# Fitting a nanobody to a RelE/ParE family toxin

How do you cover a greasy patch of protein when charges crowd its edges? That is the problem at this site on a type II toxin-antitoxin system RelE/ParE family toxin from Pseudomonadota. Leucines and aromatic rings lie among arginines, lysine and glutamates, and burying those charged groups costs energy unless something replaces the water they lose.

The target sequence is: MTYELAFVESALKEWRKLAAPLREQFKAKLRERLVRPHVPSARLHGLPDCYKIKLRAAGYRLVYQVDDKIVLVTVIAVGKRSKSDVYRAAEGRAKR

The starting nanobody is: EVQLVESGGGLVQAGGSLRLSCVASGIFLGFDSMAWYRQPPGNERDWVATIKIRRIKYADSVKGRFTVSRDNAKNTLYLQMNSLEPEDTATYYCWDYIDNIWGQGTLVTVSS

The predicted pose of the binder on its target:
């Protein structure tokens, strides 16, 4: 079963600012997550059903939230890894 | 990178039917973030339909006449156009609004 993909508007704006090679790398990983979105090692504790995708060499992160009731994966933040940027954006955007 | 190529346009008489295709290439996440738009001659682009895995929405002007479908094995999105009217004359585009990528368009001309 493949989950539907959506972006919150702010995350879509962040996505479109990425260089194309970064978007292609994230797309490859998202394709895998849309089939099996619950990845325990990637879970963000403190945020309901949120998970991260890392592009380690580039230092970028993507955060998505899973809703099993409607079979939906929603990207809620995309950006460079820093202590505050991507994860703080995700905290303000995740549904409780 | 995603590339989109539309085909299937042409000349058809009013009341006729055409089936448009949009073939996607590159890394593709399915057709859950795609739309069909059309641009009548001398006018701006108008929304036709938004395509998601589990839901499709249509503009009021095409409801009941146009149907979207897809073939994931071929990475192809279809627009079946029935009961065509002269006001349906336009260049039809598919759009990936995640990456903001447009196809080149395919011209549909409906004669009275």
């Amino acid at each position: 079963m493949t989950y539907e993909l959506a972006f919150v508007e702010s995350a879509l704006k962040e996505w479109r600012k990425l260089a194309a090679p970064l978007r292609e790398q994230f797309k490859a990983k998202l394709r895998e997550r849309l089939v099996r979105p619950h990845v325990p090692s990637a879970r963000l504790h403190g945020l309901p059903d949120c998970y991260k995708i890392k592009l380690r060499a580039a230092g970028y992160r993507l955060v998505y939230q899973v809703d099993d009731k409607i079979v939906l994966v929603t990207v809620i933040a995309v950006g460079k890894r820093s202590k505050s940027d991507v994860y703080r954006a995700a905290e303000g955007r995740a549904k409780r | 990178e995603v590339q989109l190529v539309e085909s299937g346009g042409g000349l058809v008489q009013a009341g006729g039917s055409l089936r448009l295709s949009c073939v996607a290439s590159g890394i593709f996440l399915g057709f859950d973030s795609m739309a069909w738009y059309r641009q009548p001659p001398g006018n701006e682009r108008d929304w036709v339909a938004t395509i998601k895995i589990r839901r499709i929405k249509y503009a009021d002007s095409v409801k009941g006449r146009f149907t979207v479908s897809r073939d994931n094995a071929k990475n192809t999105l279809y627009l079946q156009m029935n009961s065509l009217e002269p006001e349906d004359t336009a260049t039809y585009y598919c759009w990936d609004y995640i990456d903001n990528i447009w196809g080149q368009g395919t011209l549909v001309t409906v004669s009275s």

Every complex here is a computed model, and every outcome is a prediction drawn from those models rather than a measurement. Each trial makes one mutation in the best design so far, called the reference. Residues are numbered sequentially along each chain, not by an antibody scheme, and the binder's three recognition loops are CDR1, CDR2 and CDR3.

## CDR3 at the helices, CDR2 at the strands

What happens with D99->G in CDR3? The binder's aspartate hydrogen-bonds to target W15 and forms salt bridges with R23 and K27, though it also sits near the negative E24. The mutation is strongly disfavored by the calculation. No reliable pose emerges, so there are no new contacts to read. Glycine removes the carboxylate and loosens the backbone, and either could contribute.

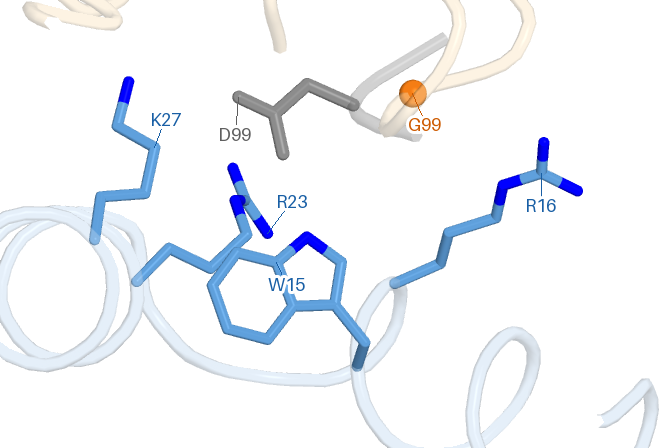
D99->G, with the old side chain in gray, the new residue in orange, and target W15, R16, R23 and K27 in blue. Only one of the repeated predictions is pictured each time, with dashes for its possible hydrogen bonds; the description keeps to bonds found in a majority of the models.

How does R54->Y fare in CDR2, where the arginine rests against target V71? Predicted binding is about the same, and the starting design remains the reference. The tyrosine hydrogen-bonds to the backbone of target I70, which suggests that another large, polar side chain can find a comparable foothold here.

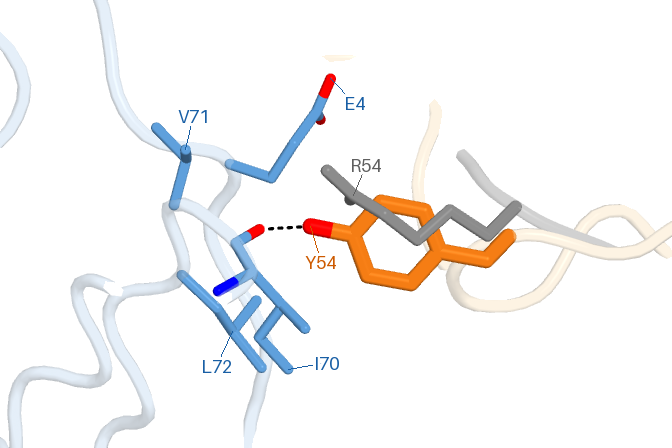
R54->Y near target E4, I70, V71 and L72, with the old binder laid onto the new pose.

What about D99->S, which puts a hydroxyl in place of the carboxylate that meets target W15, R23 and K27? This design is a poorer predicted binder than the reference, and its placement is again too uncertain to interpret. Serine can form hydrogen bonds but, like glycine, carries no charge, so the lost salt bridges are a plausible common cause.

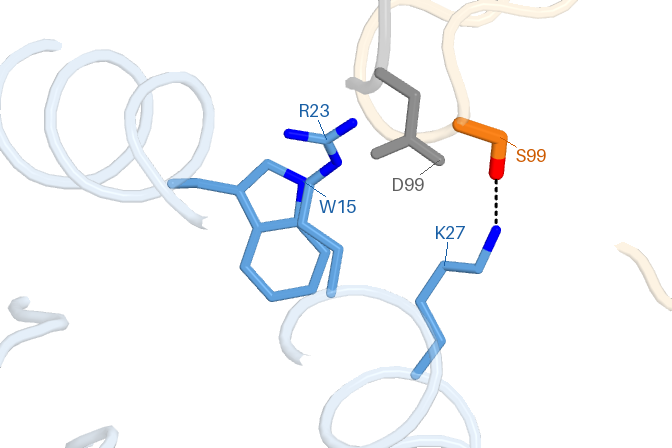
D99->S with target W15, R23 and K27.

What does I98->L do next door? The binder's isoleucine lies against target F7 and W15, and its backbone hydrogen-bonds to R16. The modelled interaction gets much stronger, and this design becomes the reference. Leucine keeps the same contacts, while binder N100 now leans on target R16. Moving the side chain's branch point may let the loop settle differently, but the contacts do not explain so large a gain.

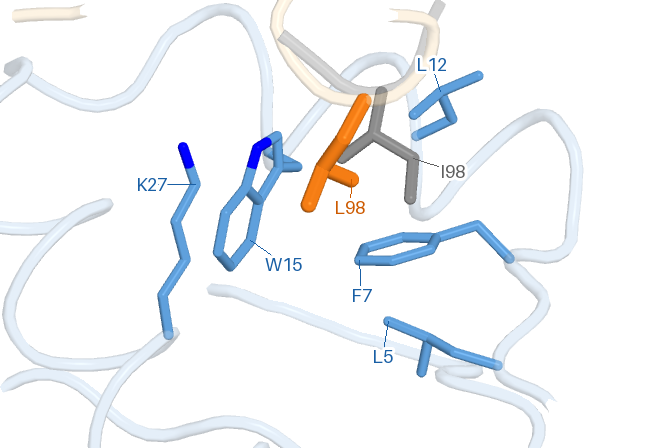
I98->L among target L5, F7, L12, W15 and K27.

## The leucine patch and the surrounding charges

What comes of F31->R in CDR1, where the phenylalanine touches target L5, K27 and L34? The result is a far poorer predicted binder, and the mutation is dropped. The arginine forms a salt bridge with target E4 instead of covering that patch. Elsewhere, binder I27 meets target R31, binder I53 meets target F7, and binder N72 hydrogen-bonds to target E4. These additions apparently cannot repay the loss of nonpolar contact with the leucines.

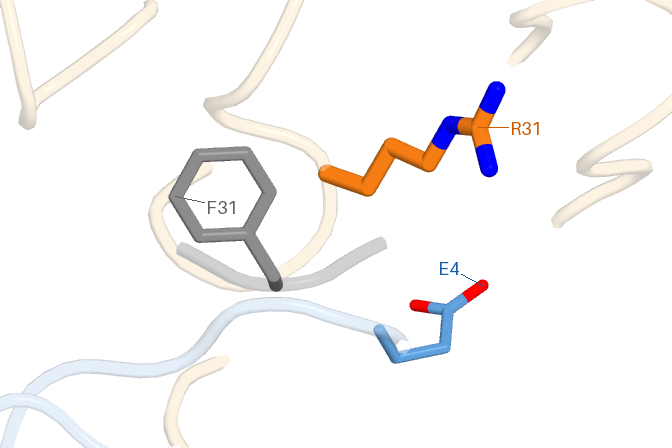
F31->R and target E4, with the old binder superimposed on the new pose.

How does the complex respond to N100->Y, at the CDR3 asparagine that leans on target R16? The modelled interaction gets weaker, so asparagine stays. Tyrosine touches target R16 and R23 and hydrogen-bonds to the R16 backbone, but the pose shifts. Although binder I53 gains contact with target A6, binder Y97 loses its hold on target L12 and R16, and binder L98 no longer rests on target W15. The ring seems to win its own contacts at its neighbors' expense.

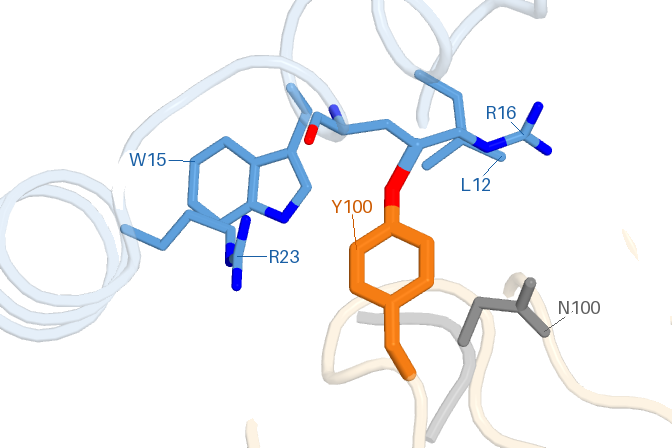
N100->Y beside target L12, W15, R16 and R23.

What is the effect of F28->D, which replaces a CDR1 ring lying against target R31? The calculation favors it, and it joins L98 in the reference. The aspartate forms a salt bridge with target R31, while its backbone hydrogen-bonds to E24 and K27. Target K27 trades its salt bridge with binder D99 for one with binder D32, and binder R54 gains contacts with target Y3 and the T2 backbone. An opposite charge probably suits the target's arginine better than a ring does, though the wider adjustments may also count.

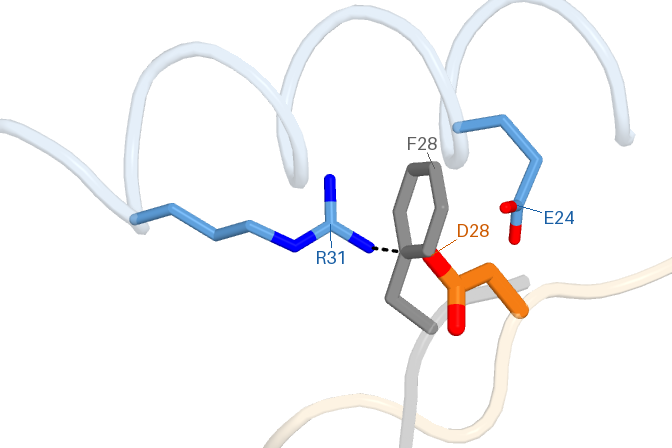
F28->D with target E24 and R31.

And D32->S, at the CDR1 aspartate that now pairs with target K27? The prediction hardly moves, and the reference keeps D32. Serine makes no lasting contact with the target, but binder D99 recovers its bridge to K27 and binder F31 reaches target L30. The two aspartates appear able to stand in for each other at this lysine, which would make the lost bridge cheap.

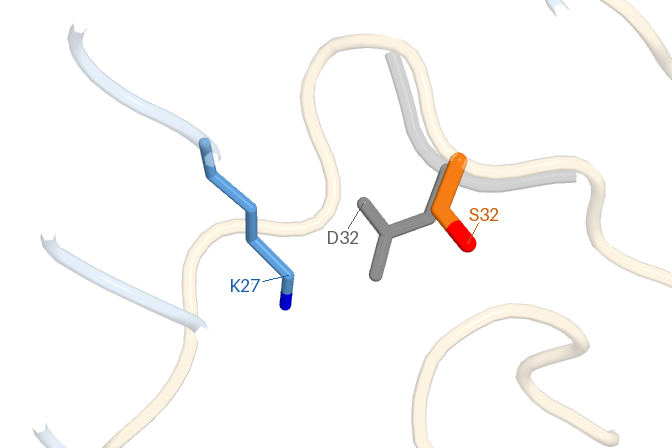
D32->S near target K27.

Where does F31->I lead, given that the binder's ring now contacts target L5, K27, R31 and L34? It gives a better predicted binder and is carried forward with D28 and L98. Isoleucine keeps those partners and adds target L30. Target K27 switches its salt bridge from binder D32 back to D99, and binder I53 stops nestling against target E4. Taken with the arginine trial, this suggests that the patch suits a nonpolar side chain, and that a compact, branched one fits better than a flat ring.

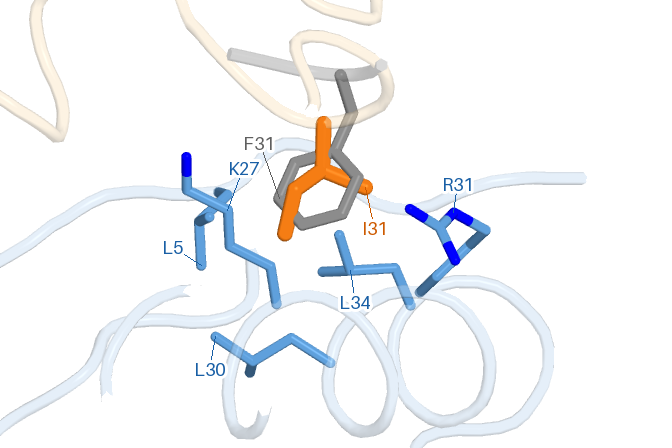
F31->I among target L5, K27, L30, R31 and L34.

## The target's N-terminal stretch and the helix beside it

What follows from R54->D? In the reference, this CDR2 arginine lies along target M1, Y3, E4 and V71, hydrogen-bonds to the T2 backbone, and bonds to E4 through its own backbone. The mutation is disfavored by the calculation and is not kept. Aspartate preserves the backbone bond but gives up the other contacts and brings a negative charge close to target E4. Shorter reach and repulsion are both likely costs, and the tyrosine tried earlier has neither.

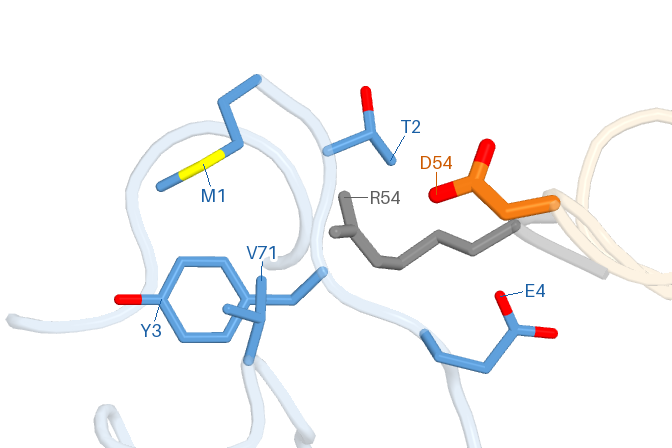
R54->D with target M1, T2, Y3, E4 and V71.

What happens when L98->I restores the original CDR3 residue? The leucine currently touches target F7, W15 and K27, and its backbone hydrogen-bonds to W15. The two designs come out about level in the calculation, so L98 stays. Isoleucine still meets target F7 and W15, with its backbone bond going to R16. Binder D32 also regains its bridge to target K27, and binder D99 hydrogen-bonds to target W15. These contacts may compensate, and leucine's large earlier advantage seems to depend on the rest of the binder, which has since changed in CDR1.

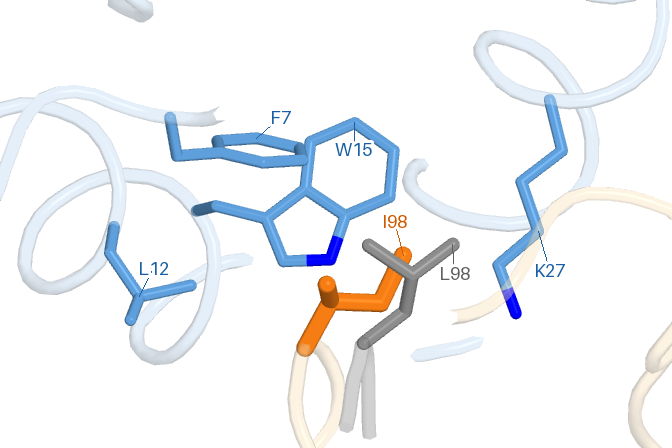
L98->I beside target F7, L12, W15 and K27.

How does K52->R play out, where the CDR2 lysine rests against target E4? Modelled binding is essentially unchanged, and the lysine is retained. Arginine keeps that contact, adds a salt bridge to E4 and hydrogen-bonds to the backbone of target L5, while binder I53 also settles against E4. The cost of pulling these polar groups out of water may cancel what the new bonds provide.

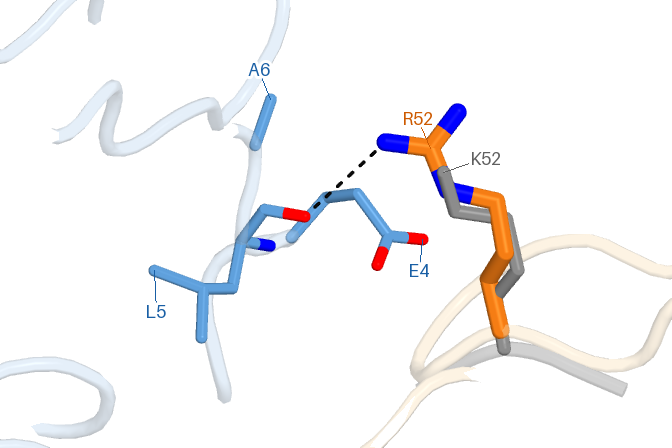
K52->R with target E4, L5 and A6.

What does the calculation make of N100->D, at the CDR3 asparagine touching target R16? It shows no clear preference, and the reference stands. Aspartate holds the contact and forms a salt bridge with R16. Being close to asparagine in size, it probably avoids the disruption seen with tyrosine, but its charge brings no evident benefit.

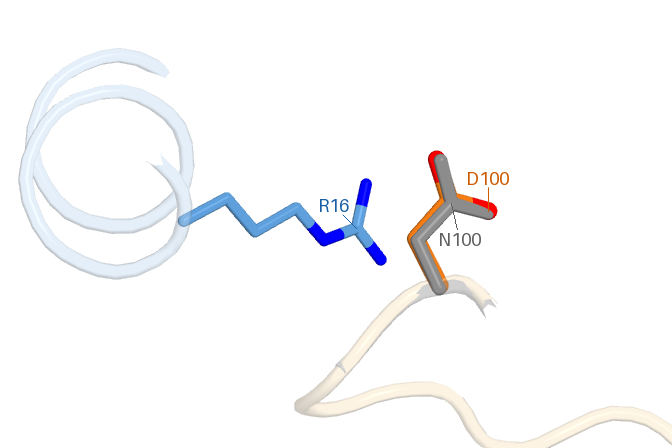
N100->D next to target R16.

## In and around CDR2

What about S33->R, at a nearby CDR1 serine that has no consistent contact with the target? The modelled interaction is about as strong as before, so serine stays. The arginine only grazes target L5, presumably too lightly to matter.

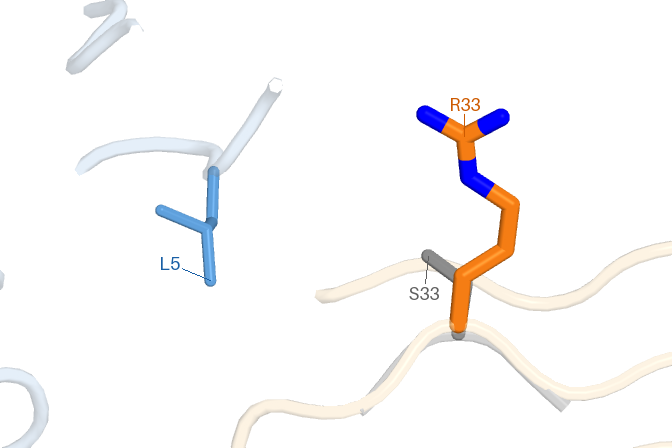
S33->R and target L5.

How does R54->P turn out, replacing the binder arginine that spans target M1 through E4 and reaches V71? The design is a poorer predicted binder and is set aside. Proline makes only glancing contact with target E4, and binder I53 loses both its contact with target T2 and its backbone bond to E4. Binder R55 does gain a salt bridge to E4. Proline is short, restricts the backbone and has no amide hydrogen to donate, so it probably spoils the way this loop lies along the target.

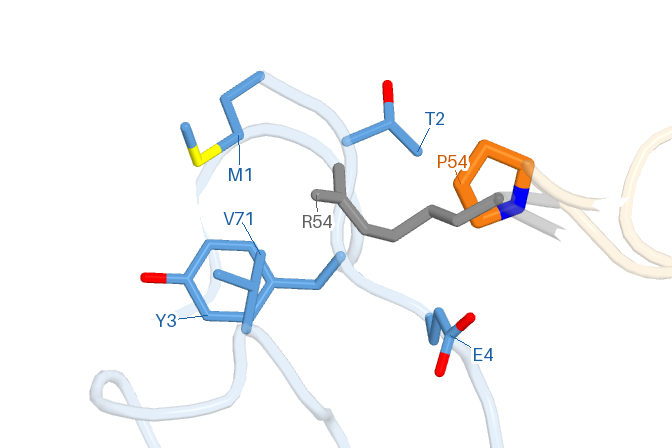
R54->P with target M1, T2, Y3, E4 and V71.

What results from K57->D, a charge reversal at a CDR2 lysine with no regular partner on the target? Predicted binding stays about the same, and the reference is unchanged. The aspartate finds no partner either, so this position seems too far from the interface for its charge to count for much.

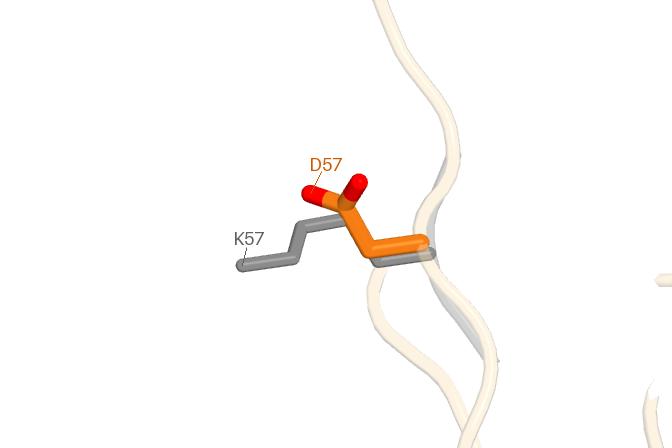
K57->D, with no target residue close enough to be drawn.

## What this surface wants from a binder

The best design overall carries F28->D, F31->I and I98->L. It is a far better predicted binder than the starting nanobody, and its interface is modelled with confidence.

Its sequence is: EVQLVESGGGLVQAGGSLRLSCVASGIDLGIDSMAWYRQPPGNERDWVATIKIRRIKYADSVKGRFTVSRDNAKNTLYLQMNSLEPEDTATYYCWDYLDNIWGQGTLVTVSS

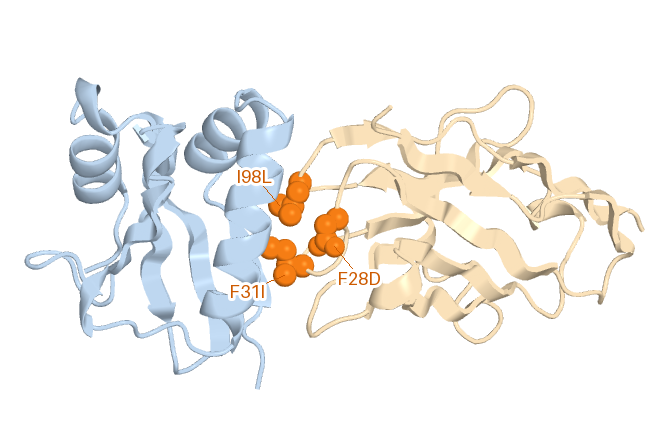
The whole final complex, with the target in pale blue, the binder in pale orange, and the side chains that differ from the start as orange spheres.

The predictions favor two nonpolar anchors. Binder position 31 covers the patch around target L5, L30 and L34, where isoleucine does better than phenylalanine and arginine does far worse. Binder position 98 sits against target F7 and W15. Leucine is the safer choice there, although isoleucine does about as well once D28 and I31 are present.

Beside those anchors, the models favor aspartates facing the target's positive helix: binder D28 for target R31, and binder D99 for target R23 and K27. Small neutral replacements at 99 are disfavored. Yet a salt bridge is no guarantee of a predicted gain, since adding one at binder position 52 or 100, or removing one at 32, makes little difference.

At the edges, the calculation prefers a large residue at binder position 54, with arginine lying along the target's N-terminal stretch and tyrosine comparable in the starting design. Aspartate and proline are the ones to avoid there. At binder position 100, it favors a modest side chain, asparagine or aspartate, over a bulky tyrosine that appears to pull neighboring Y97 and L98 away from their contacts on the target.